The target is a bacterial endonuclease, possibly one domain of a longer protein. Endonucleases are enzymes that cut nucleic acid chains at internal positions. The binder is a nanobody of 124 residues, a single antibody domain that reaches its target mainly through three loops, CDR1, CDR2 and CDR3. Both chains are numbered sequentially from their first residue, so the nanobody numbers do not follow an antibody scheme.

Target sequence: MKPWYVYILRCADDTLYTGITNDLEMRLRTHAEGRGAKYTRGRLPVELLYREQATSRGEATRREMAIKRLPRQGKLALVGGQGG

Starting binder sequence: QVQLQESGGGLVQPGGSLRLSCAASGRTENIILMGWFRQAPGKGREFVASIFLLSGKADYTDSVKGRFTISRDNAKNTMYLQMNNLKPEDTATYYCARLRVTPGPYTESHASHWGQGTQVTVSS

Predicted starting complex, target first:
Amino acid sequence: MKPWYVYILRCADDTLYTGITNDLEMRLRTHAEGRGAKYTRGRLPVELLYREQATSRGEATRREMAIKRLPRQGKLALVGGQGG
Amino acid sequence: QVQLQESGGGLVQPGGSLRLSCAASGRTENIILMGWFRQAPGKGREFVASIFLLSGKADYTDSVKGRFTISRDNAKNTMYLQMNNLKPEDTATYYCARLRVTPGPYTESHASHWGQGTQVTVSS
């Protein structure tokens, strides 16, 4: 069983993209090949800034929505608070 | 932020073996792809091998396929390069790098962080 992740990418124009996946490496490769979200296809290359594991797709979706509502400073605070 | 430290270089006879290590420290939780590059005197840094840390999926430049093996120990935040059947043309400074995930082939411009390098010399 693959864990679900919520993640944040930094795009080439320094904007932030939030998504979910149960295969983070494959999803990053898909973005890099220009076959990801429309938003990121015009803003390559992208770089992973943040990931968090979720217990289910549903939890990942709820976290994705919550993170997307944060202003840029809020997303960056989440990235800076990562660790351990 | 992220620090990379290579070790394991040295002088070896042709046909010999070495194992390089790259220890990552600092904020390592978002490292997904790492690799090895090498630089011979008077030349640029060239890609040698890469590895995705979660799956272990690896890629190699053609000249080292079948001789070099990249691996990792995620518990130790350490990547390895096992180099067998070494040849004089493998002589170089070897650098570990954190790589951005991009379509291949990888070049030095795709690295976001570098180690300090470790010397490998293959000479009789």
């Amino acid at each position: 069983m693959k864990p679900w992740y919520v993640y944040i990418l930094r795009c080439a124009d320094d904007t932030l993209y939030t998504g979910i996946t149960n295969d983070l490496e494959m999803r990053l490769r898909t973005h890099a090949e220009g076959r990801g979200a429309k938003y990121t296809r015009g803003r390559l290359p992208v770089e992973l800034l943040y990931r968090e594991q979720a217990t289910s797709r549903g939890e990942a979706t709820r976290r994705e929505m919550a993170i997307k509502r944060l202003p840029r400073q809020g997303k960056l605070a989440l990235v800076g608070g990562q660790g351990g | 932020q992220v620090q990379l430290q290579e070790s394991g270089g040295g002088l070896v006879q042709p046909g010999g073996s070495l194992r390089l290590s790259c220890a990552a420290s600092g904020r390592t939780e978002n490292i997904i792809l790492m690799g090895w590059f090498r630089q011979a005197p008077g030349k640029g840094r060239e890609f040698v091998a890469s590895i995705f840390l979660l799956s272990g999926k690896a890629d190699y430049t053609d000249s080292v396929k079948g001789r070099f093996t990249i691996s990792r120990d995620n518990a130790k935040n350490t990547m390895y390069l096992q180099m067998n059947n070494l040849k004089p043309e493998d002589t170089a400074t070897y650098y570990c790098a954190r790589l951005r995930v991009t379509p291949g082939p990888y070049t030095e411009s795709h690295a976001s962080h570098w180690g300090q390098g470790t010397q490998v010399t293959v000479s009789s």

The site on the target combines helices, strands and loops. One helical stretch supplies L24, E25, L28, R29, A32 and E33, a strand region supplies E47, L48, L49, Y50 and R51, and the loop before it supplies L44, P45 and V46. V79, Q82 and G83 lie near the end of the chain. The surface is therefore mixed, with greasy leucines set among acidic and basic side chains.

In the starting design, CDR1 lay across the leucines, the strand and the chain end, CDR2 met E25, and CDR3 reached L28, R29, A32 and E33. All structures and outcomes here were computed by a prediction model, not measured, and real binding may differ. Each trial altered the best design so far, called the baseline.

The first trial was S112D, in CDR3. In the baseline, the binder's S112 only grazed the target's E47. There is reason to expect that S112D makes binding to the target weaker, so the baseline stayed as it was. D112 had no steady contact with the target, and the hydrogen bond from N30 to the backbone of target L49 was also lost, although I32 now packed against R51. A likely reason is charge: aspartate brings a negative group towards E47, which is negative too.

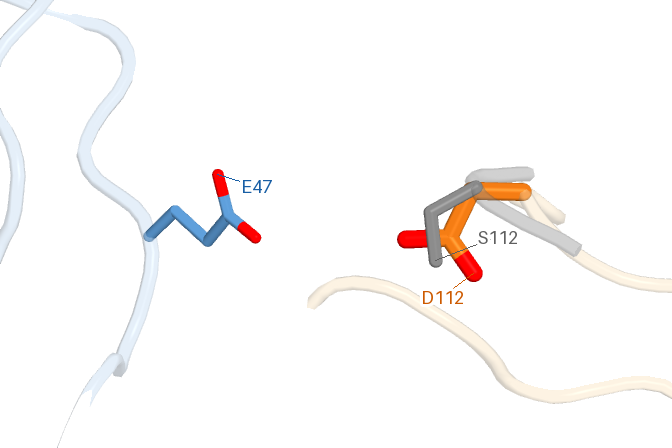
Close-up of S112D, with the old side chain in gray, the new one in orange and target residue E47 in blue. In every panel, a dashed line is a polar contact in that particular model; the description keeps to bonds found in a majority of the models.

The next trial was R98E, also in CDR3. R98 made only slight contact with E47 and L48 on the target. What R98E does, basically, is reduce binding, according to the prediction, and the change was not kept. E98 held no steady target contact. Swapping a positive side chain for a negative one beside E47 probably replaced a possible attraction with repulsion.

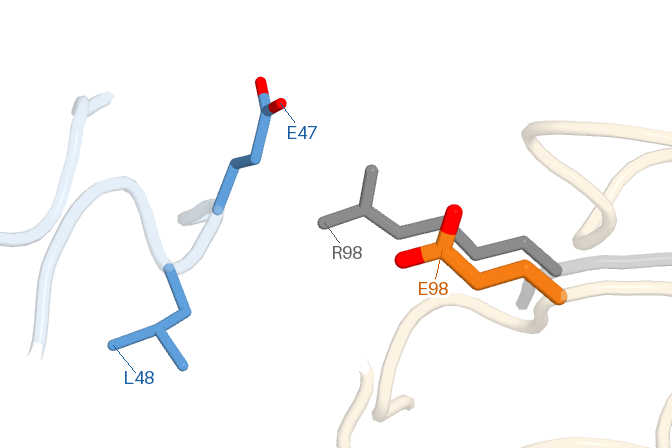
Close-up of R98E, with target residues E47 and L48.

Then came I32L, in CDR1. I32 sat among three greasy target residues, L24, L28 and L48. Probably, I32L leaves the binder binding the target just as tightly, and with no predicted gain the baseline kept its isoleucine. L32 packed against the same three leucines. Elsewhere, R27 picked up packing on G80 while P103 lost its packing on E33. The two side chains are equal in size and both nonpolar, which may be why so little changed.

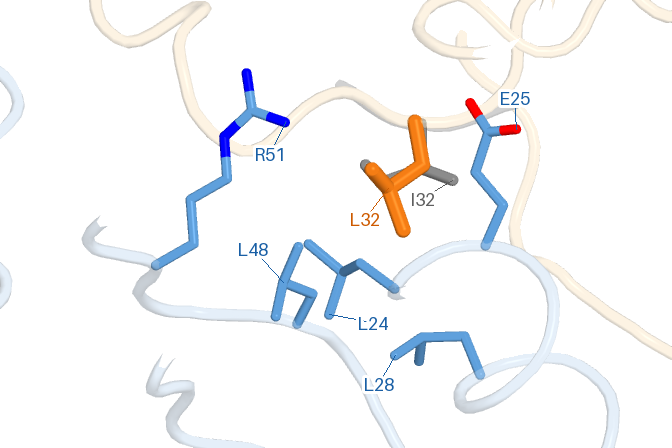
Close-up of I32L, with target residues L24, E25, L28, L48 and R51.

The following trial was R100P, in CDR3. R100 had no more than a passing contact with target residue E47. If R100P is made, binding to the target is likely to be comparable, and the baseline was left alone. P100 made no steady contact with the target. Since the arginine had contributed so little in this design, there was probably not much to lose.

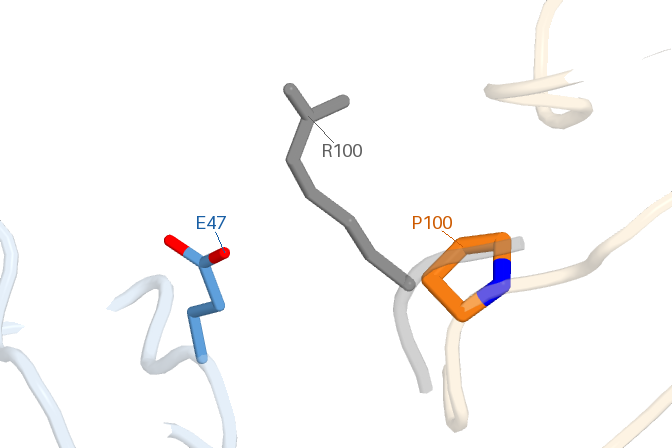
Close-up of R100P, with target residue E47.

R27P went back to CDR1. The side chain of R27 formed hydrogen bonds to the backbone of V79 and Q82, near the end of the target chain. The R27P variant looks like neither a better nor a worse binder than the baseline by prediction, and it was not carried forward. P27 had no steady target contact, so those hydrogen bonds disappeared without a visible penalty. They may have been worth little in the model's view.

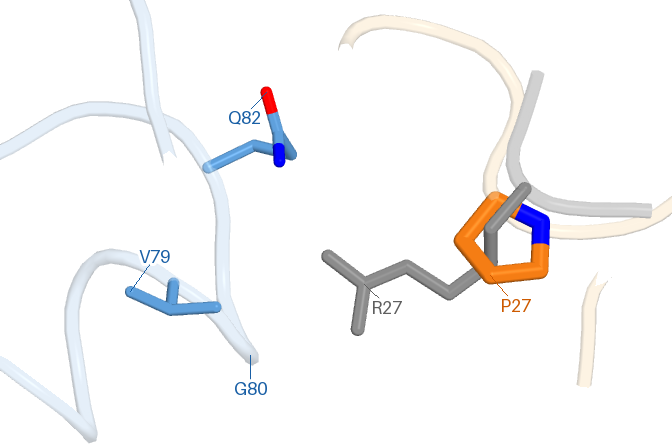
Close-up of R27P, with target residues V79, G80 and Q82.

The next trial was P103V, in CDR3. P103 packed against A32 and E33 on the target helix. When P103V was modeled, the complex with the target was unaffected, and proline remained in the baseline. V103 still packed on E33 but no longer on A32. One modest nonpolar side chain had replaced another, which fits a small effect.

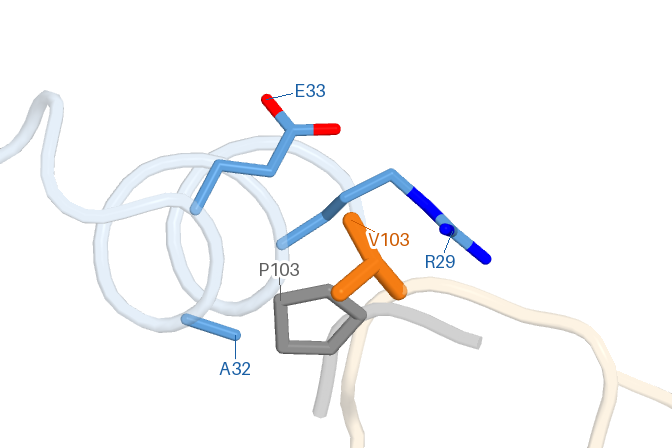
Close-up of P103V, with target residues R29, A32 and E33.

V101I followed, two positions earlier in the same loop. V101 packed on target residues L28 and R29. There is reason to expect that V101I makes binding to the target weaker, so valine stayed. Yet the modeled contacts looked richer: I101 packed on L28, A32 and V46 and formed a backbone-to-backbone hydrogen bond with V46, while R100 and T102 packed on P45 and P103 on L44. The contacts do not explain this result, a reminder that a longer list of contacts is not the same as a better predicted interface.

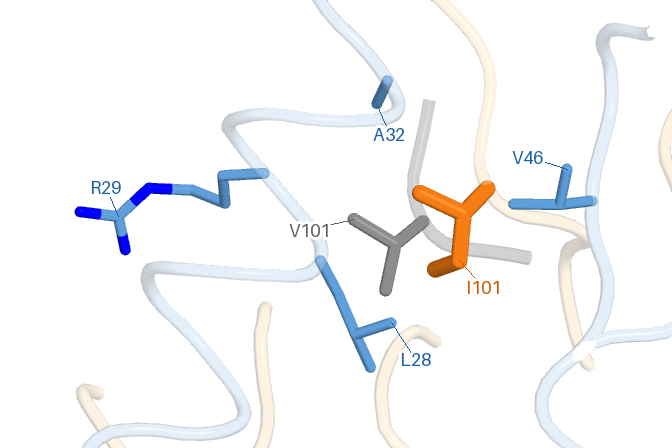
Close-up of V101I, with target residues L28, R29, A32 and V46.

Position 32 was changed next, by I32V. The isoleucine packed on L24, L28 and L48 of the target. What I32V does, basically, is reduce binding in the model's estimate, and the baseline was unchanged. V32 kept L28 and L48 but lost L24, while R27 gained packing on G83. Valine is smaller than isoleucine, so it probably covered less of the greasy patch.

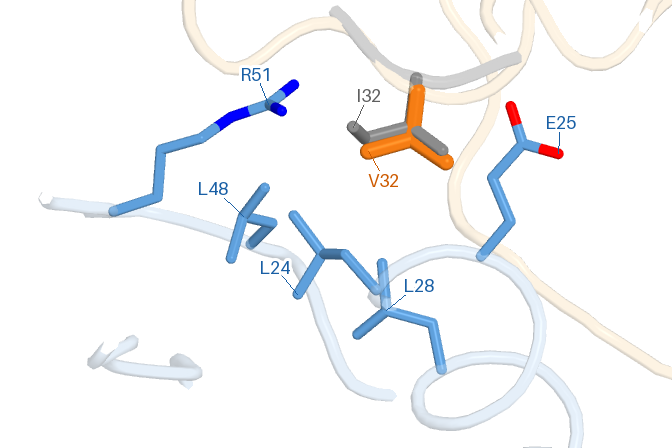
Close-up of I32V, with target residues L24, E25, L28, L48 and R51.

The next trial made two changes together, R27I + F52I. R27 in CDR1 bonded through its side chain to the backbone of V79 and Q82, and F52 in CDR2 packed on E25. Probably, R27I + F52I leaves the binder binding the target far less tightly, and neither change was kept. The model did not settle on a reliable placement for this variant, so its new contacts cannot be read. Nor can the blame be divided: R27P alone had made little difference, but isoleucine is not proline, and F52I was never tried alone.

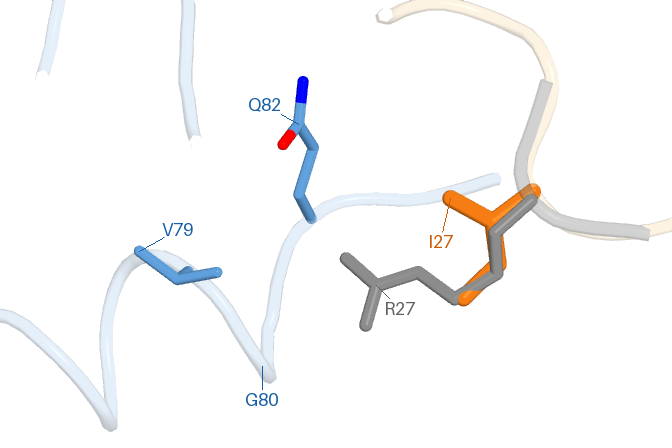
Close-up of R27I, with the variant laid onto the earlier design's pose and target residues V79, G80 and Q82.

V101Y tested an aromatic side chain in CDR3. In the baseline, V101 was packed on L28 and R29. If V101Y is made, binding to the target is likely to be poorer, so the baseline held. Y101 still packed on L28 and its side chain formed a hydrogen bond to the backbone of L48, but the packing on R29 was gone. I32 also came to pack on E25. Tyrosine is much bulkier than valine, and that extra size may have been hard to accommodate here.

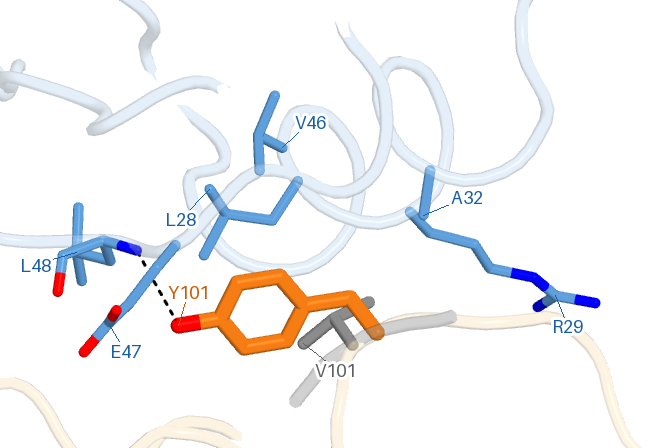
Close-up of V101Y, with target residues L28, R29, A32, V46, E47 and L48.

The next trial was L54S, in CDR2. L54 met the target's E25 in two ways, through a hydrogen bond from its own backbone and through packing by its side chain. The L54S variant looks like a better binder than the baseline by prediction, and it became the new baseline. S54 kept both contacts with E25. Elsewhere, R98 now formed a salt bridge with E47, R27 packed on G83 and I32 on E25, while P103 lost E33. A small polar side chain probably suits the neighborhood of a charged glutamate better than a greasy leucine does.

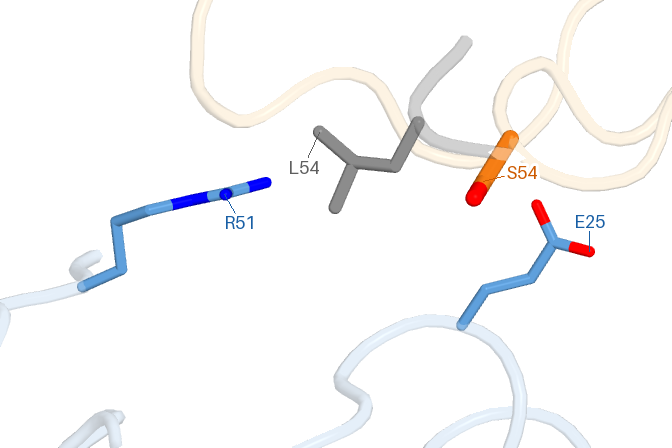
Close-up of L54S, with target residues E25 and R51.

S55T + R98V was made on that new baseline. S55, in CDR2, held E25 with hydrogen bonds from both its backbone and its side chain. R98, in CDR3, packed on E47, formed a salt bridge with it and made a side-chain hydrogen bond to the backbone of L48. When S55T + R98V was modeled, the complex with the target was strongly destabilized, and the baseline kept S55 and R98. The binder's placement was again too uncertain for its contacts to be read. Valine cannot form a salt bridge, so R98V is a plausible contributor, but the pair does not show how much each change cost.

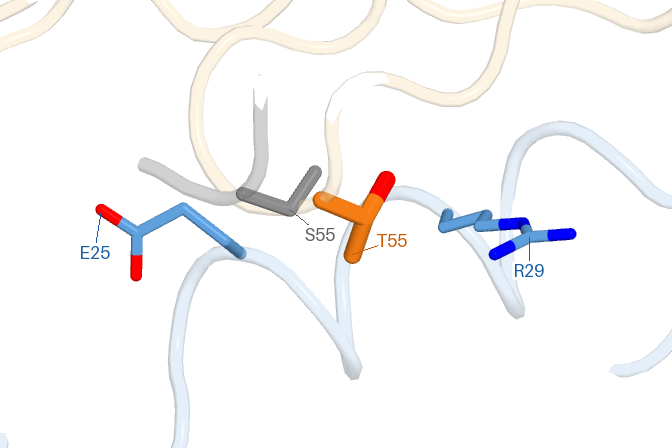
Close-up of S55T, with target residues E25 and R29.

E29Y came next, in CDR1. E29 formed a hydrogen bond from its backbone to R51 of the target. There is reason to expect that E29Y makes binding to the target much weaker, and the change was dropped. Y29 kept the backbone hydrogen bond and even packed on R51 and Q82. Lost elsewhere were the R98 salt bridge with E47, the packing of R27 on G83 and that of I32 on E25. One likely factor is that tyrosine removes a negative charge from the vicinity of the positive R51.

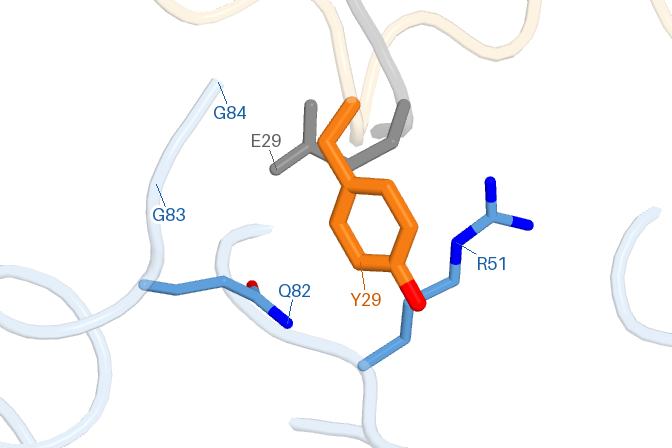
Close-up of E29Y, with target residues R51, Q82, G83 and G84.

The same position was then changed by E29N. The starting point was the same glutamate, joined to R51 through its backbone. What E29N does, basically, is reduce binding, again as a prediction, so glutamate stayed in the baseline. N29 kept the backbone hydrogen bond, but the neighboring N30 lost its hydrogen bond to Q82. Asparagine is polar but uncharged, so the missing negative charge near R51 may matter here too.

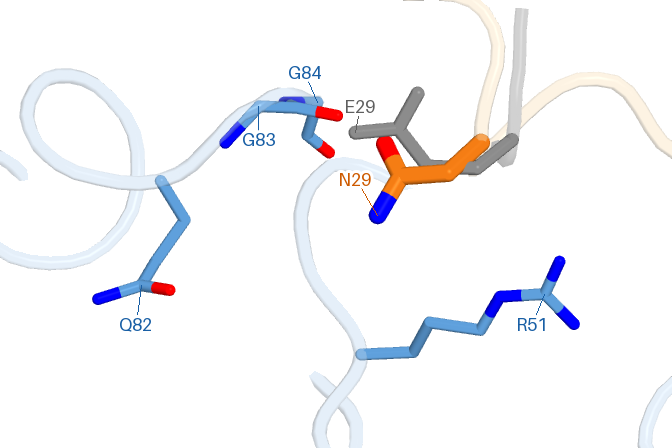
Close-up of E29N, with target residues R51, Q82, G83 and G84.

The next trial paired N30V + V101L. N30, in CDR1, packed on L48 and formed side-chain hydrogen bonds to Q82 and to the backbone of L49. V101, in CDR3, packed on L28 and A32 and shared a backbone-to-backbone hydrogen bond with V46. Probably, N30V + V101L leaves the binder binding the target more tightly, and both changes entered the baseline. V30 gave up the hydrogen bonds and packed on L48 and L49, while L101 kept its earlier contacts and added packing on V46. R27 gained a hydrogen bond to the backbone of L49, E29 packing on R51, and S55 a hydrogen bond to R29; I32 lost E25. Both new side chains are nonpolar and face nonpolar neighbors, a likely advantage, though the pair does not show which change mattered more.

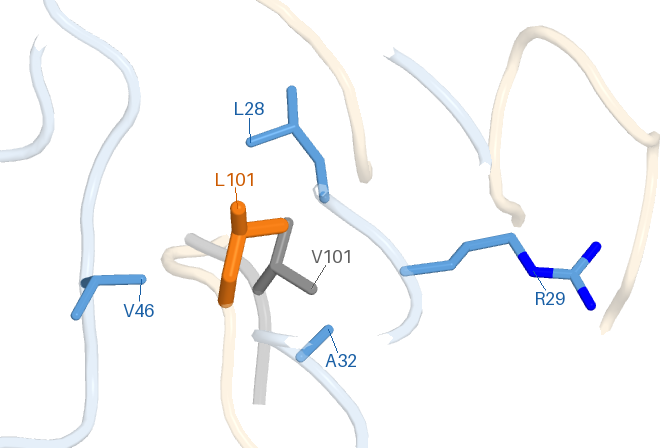
Close-up of V101L, with target residues L28, R29, A32 and V46.

P103G was tried on this updated baseline. P103 now packed on A32, E33 and L44 of the target. If P103G is made, binding to the target is likely to be better, and glycine was carried forward. G103 replaced the side-chain packing with a backbone-to-backbone hydrogen bond to A32. K57 came to pack on R29 and H110 on P45, while L101 lost its packing on A32 and V46. Glycine has no side chain beyond a hydrogen, which may have let the two backbones come together.

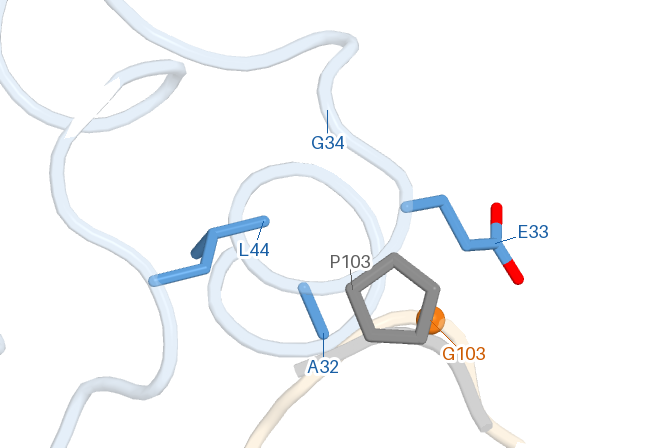
Close-up of P103G, with target residues A32, E33, G34 and L44.

The next pair was S55Y + T102M. S55 bonded to E25 through both backbone and side chain, and T102, in CDR3, packed on P45. The S55Y + T102M variant looks like a far worse binder than the baseline by prediction, and neither change was kept. Y55 packed on R29 and lost both hydrogen bonds to E25, while M102 still packed on P45. L101 regained V46, but R27 lost G83, F52 lost E25 and H110 lost P45. Replacing a small serine with a large tyrosine may have driven much of this, though the two changes were not tested apart.

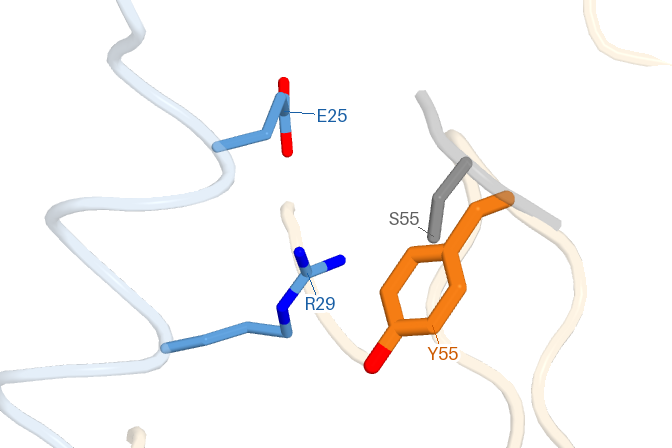
Close-up of S55Y, with target residues E25 and R29.

I32L then returned, on a baseline that now carried four changes. I32 packed on L28 and L48 in this design. When I32L was modeled, the complex with the target was destabilized, so isoleucine remained. L32 packed on the same two leucines, L101 gained A32, and R27 lost G83. The contacts at position 32 do not explain the drop, nor why the same change had been neutral in the starting design.

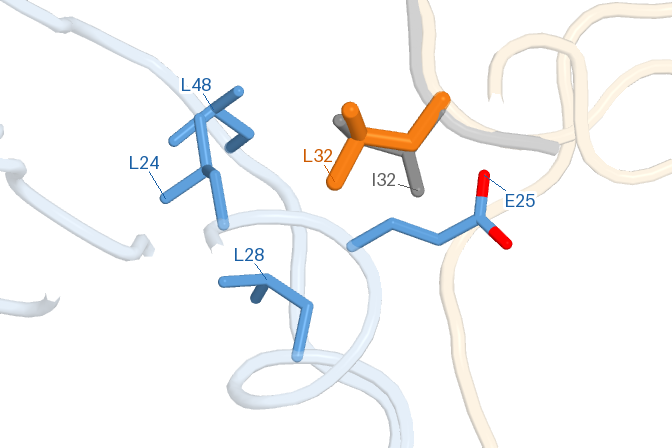
Close-up of I32L, with target residues L24, E25, L28 and L48.

The overall best design was therefore the start with N30V, L54S, V101L and P103G, and it is predicted to bind much more strongly than the start did.

Final binder sequence: QVQLQESGGGLVQPGGSLRLSCAASGRTEVIILMGWFRQAPGKGREFVASIFLSSGKADYTDSVKGRFTISRDNAKNTMYLQMNNLKPEDTATYYCARLRLTGGPYTESHASHWGQGTQVTVSS

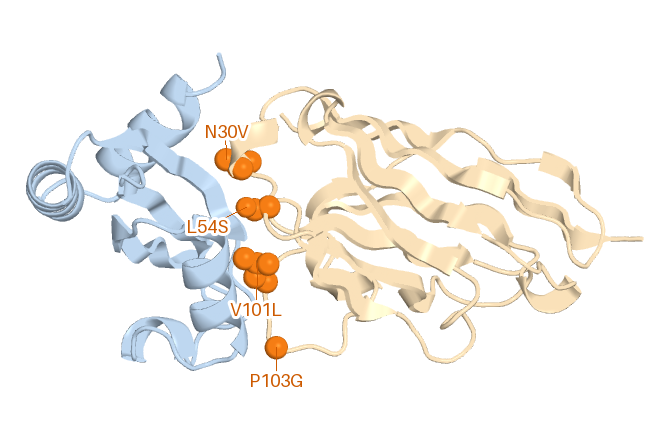
The whole final complex, with the target in pale blue, the binder in pale orange and the side chains that differ from the start as orange spheres.

What this target wants from a binder, as far as the predictions go, is a greasy center surrounded by well-matched polar and charged contacts. At the center, they favor isoleucine at position 32, against L28 and L48. Valine did worse there, and leucine was neutral in one design and worse in another. Position 101 calls for a nonpolar side chain of the right shape beside L28 and V46: leucine came in with a winning pair, whereas isoleucine and tyrosine fared worse in the earlier design. Valine at position 30, against L48 and L49, came with that same pair, so its own share is unknown.

Around the center, charge matters. The predictions favor a positive side chain at 98, facing E47, and in the final design R100 forms a salt bridge with E47 as well. Negative side chains near E47 are best avoided, as S112D and R98E both suggest. Position 29 favors glutamate near R51, since both uncharged replacements did worse even though the backbone hydrogen bond survived.

Facing E25, small serines are favored at 54 and 55. The evidence at 54 is direct, while at 55 the alternatives were tried only alongside other changes. Position 103 favors glycine, whose backbone meets A32; proline and valine were about equal to each other in the starting design. Position 27 tolerated proline there, so it looks less critical, though it was not retested alone later. The broader lesson is to match charge and size to each neighbor, and not to judge a change by its number of contacts alone.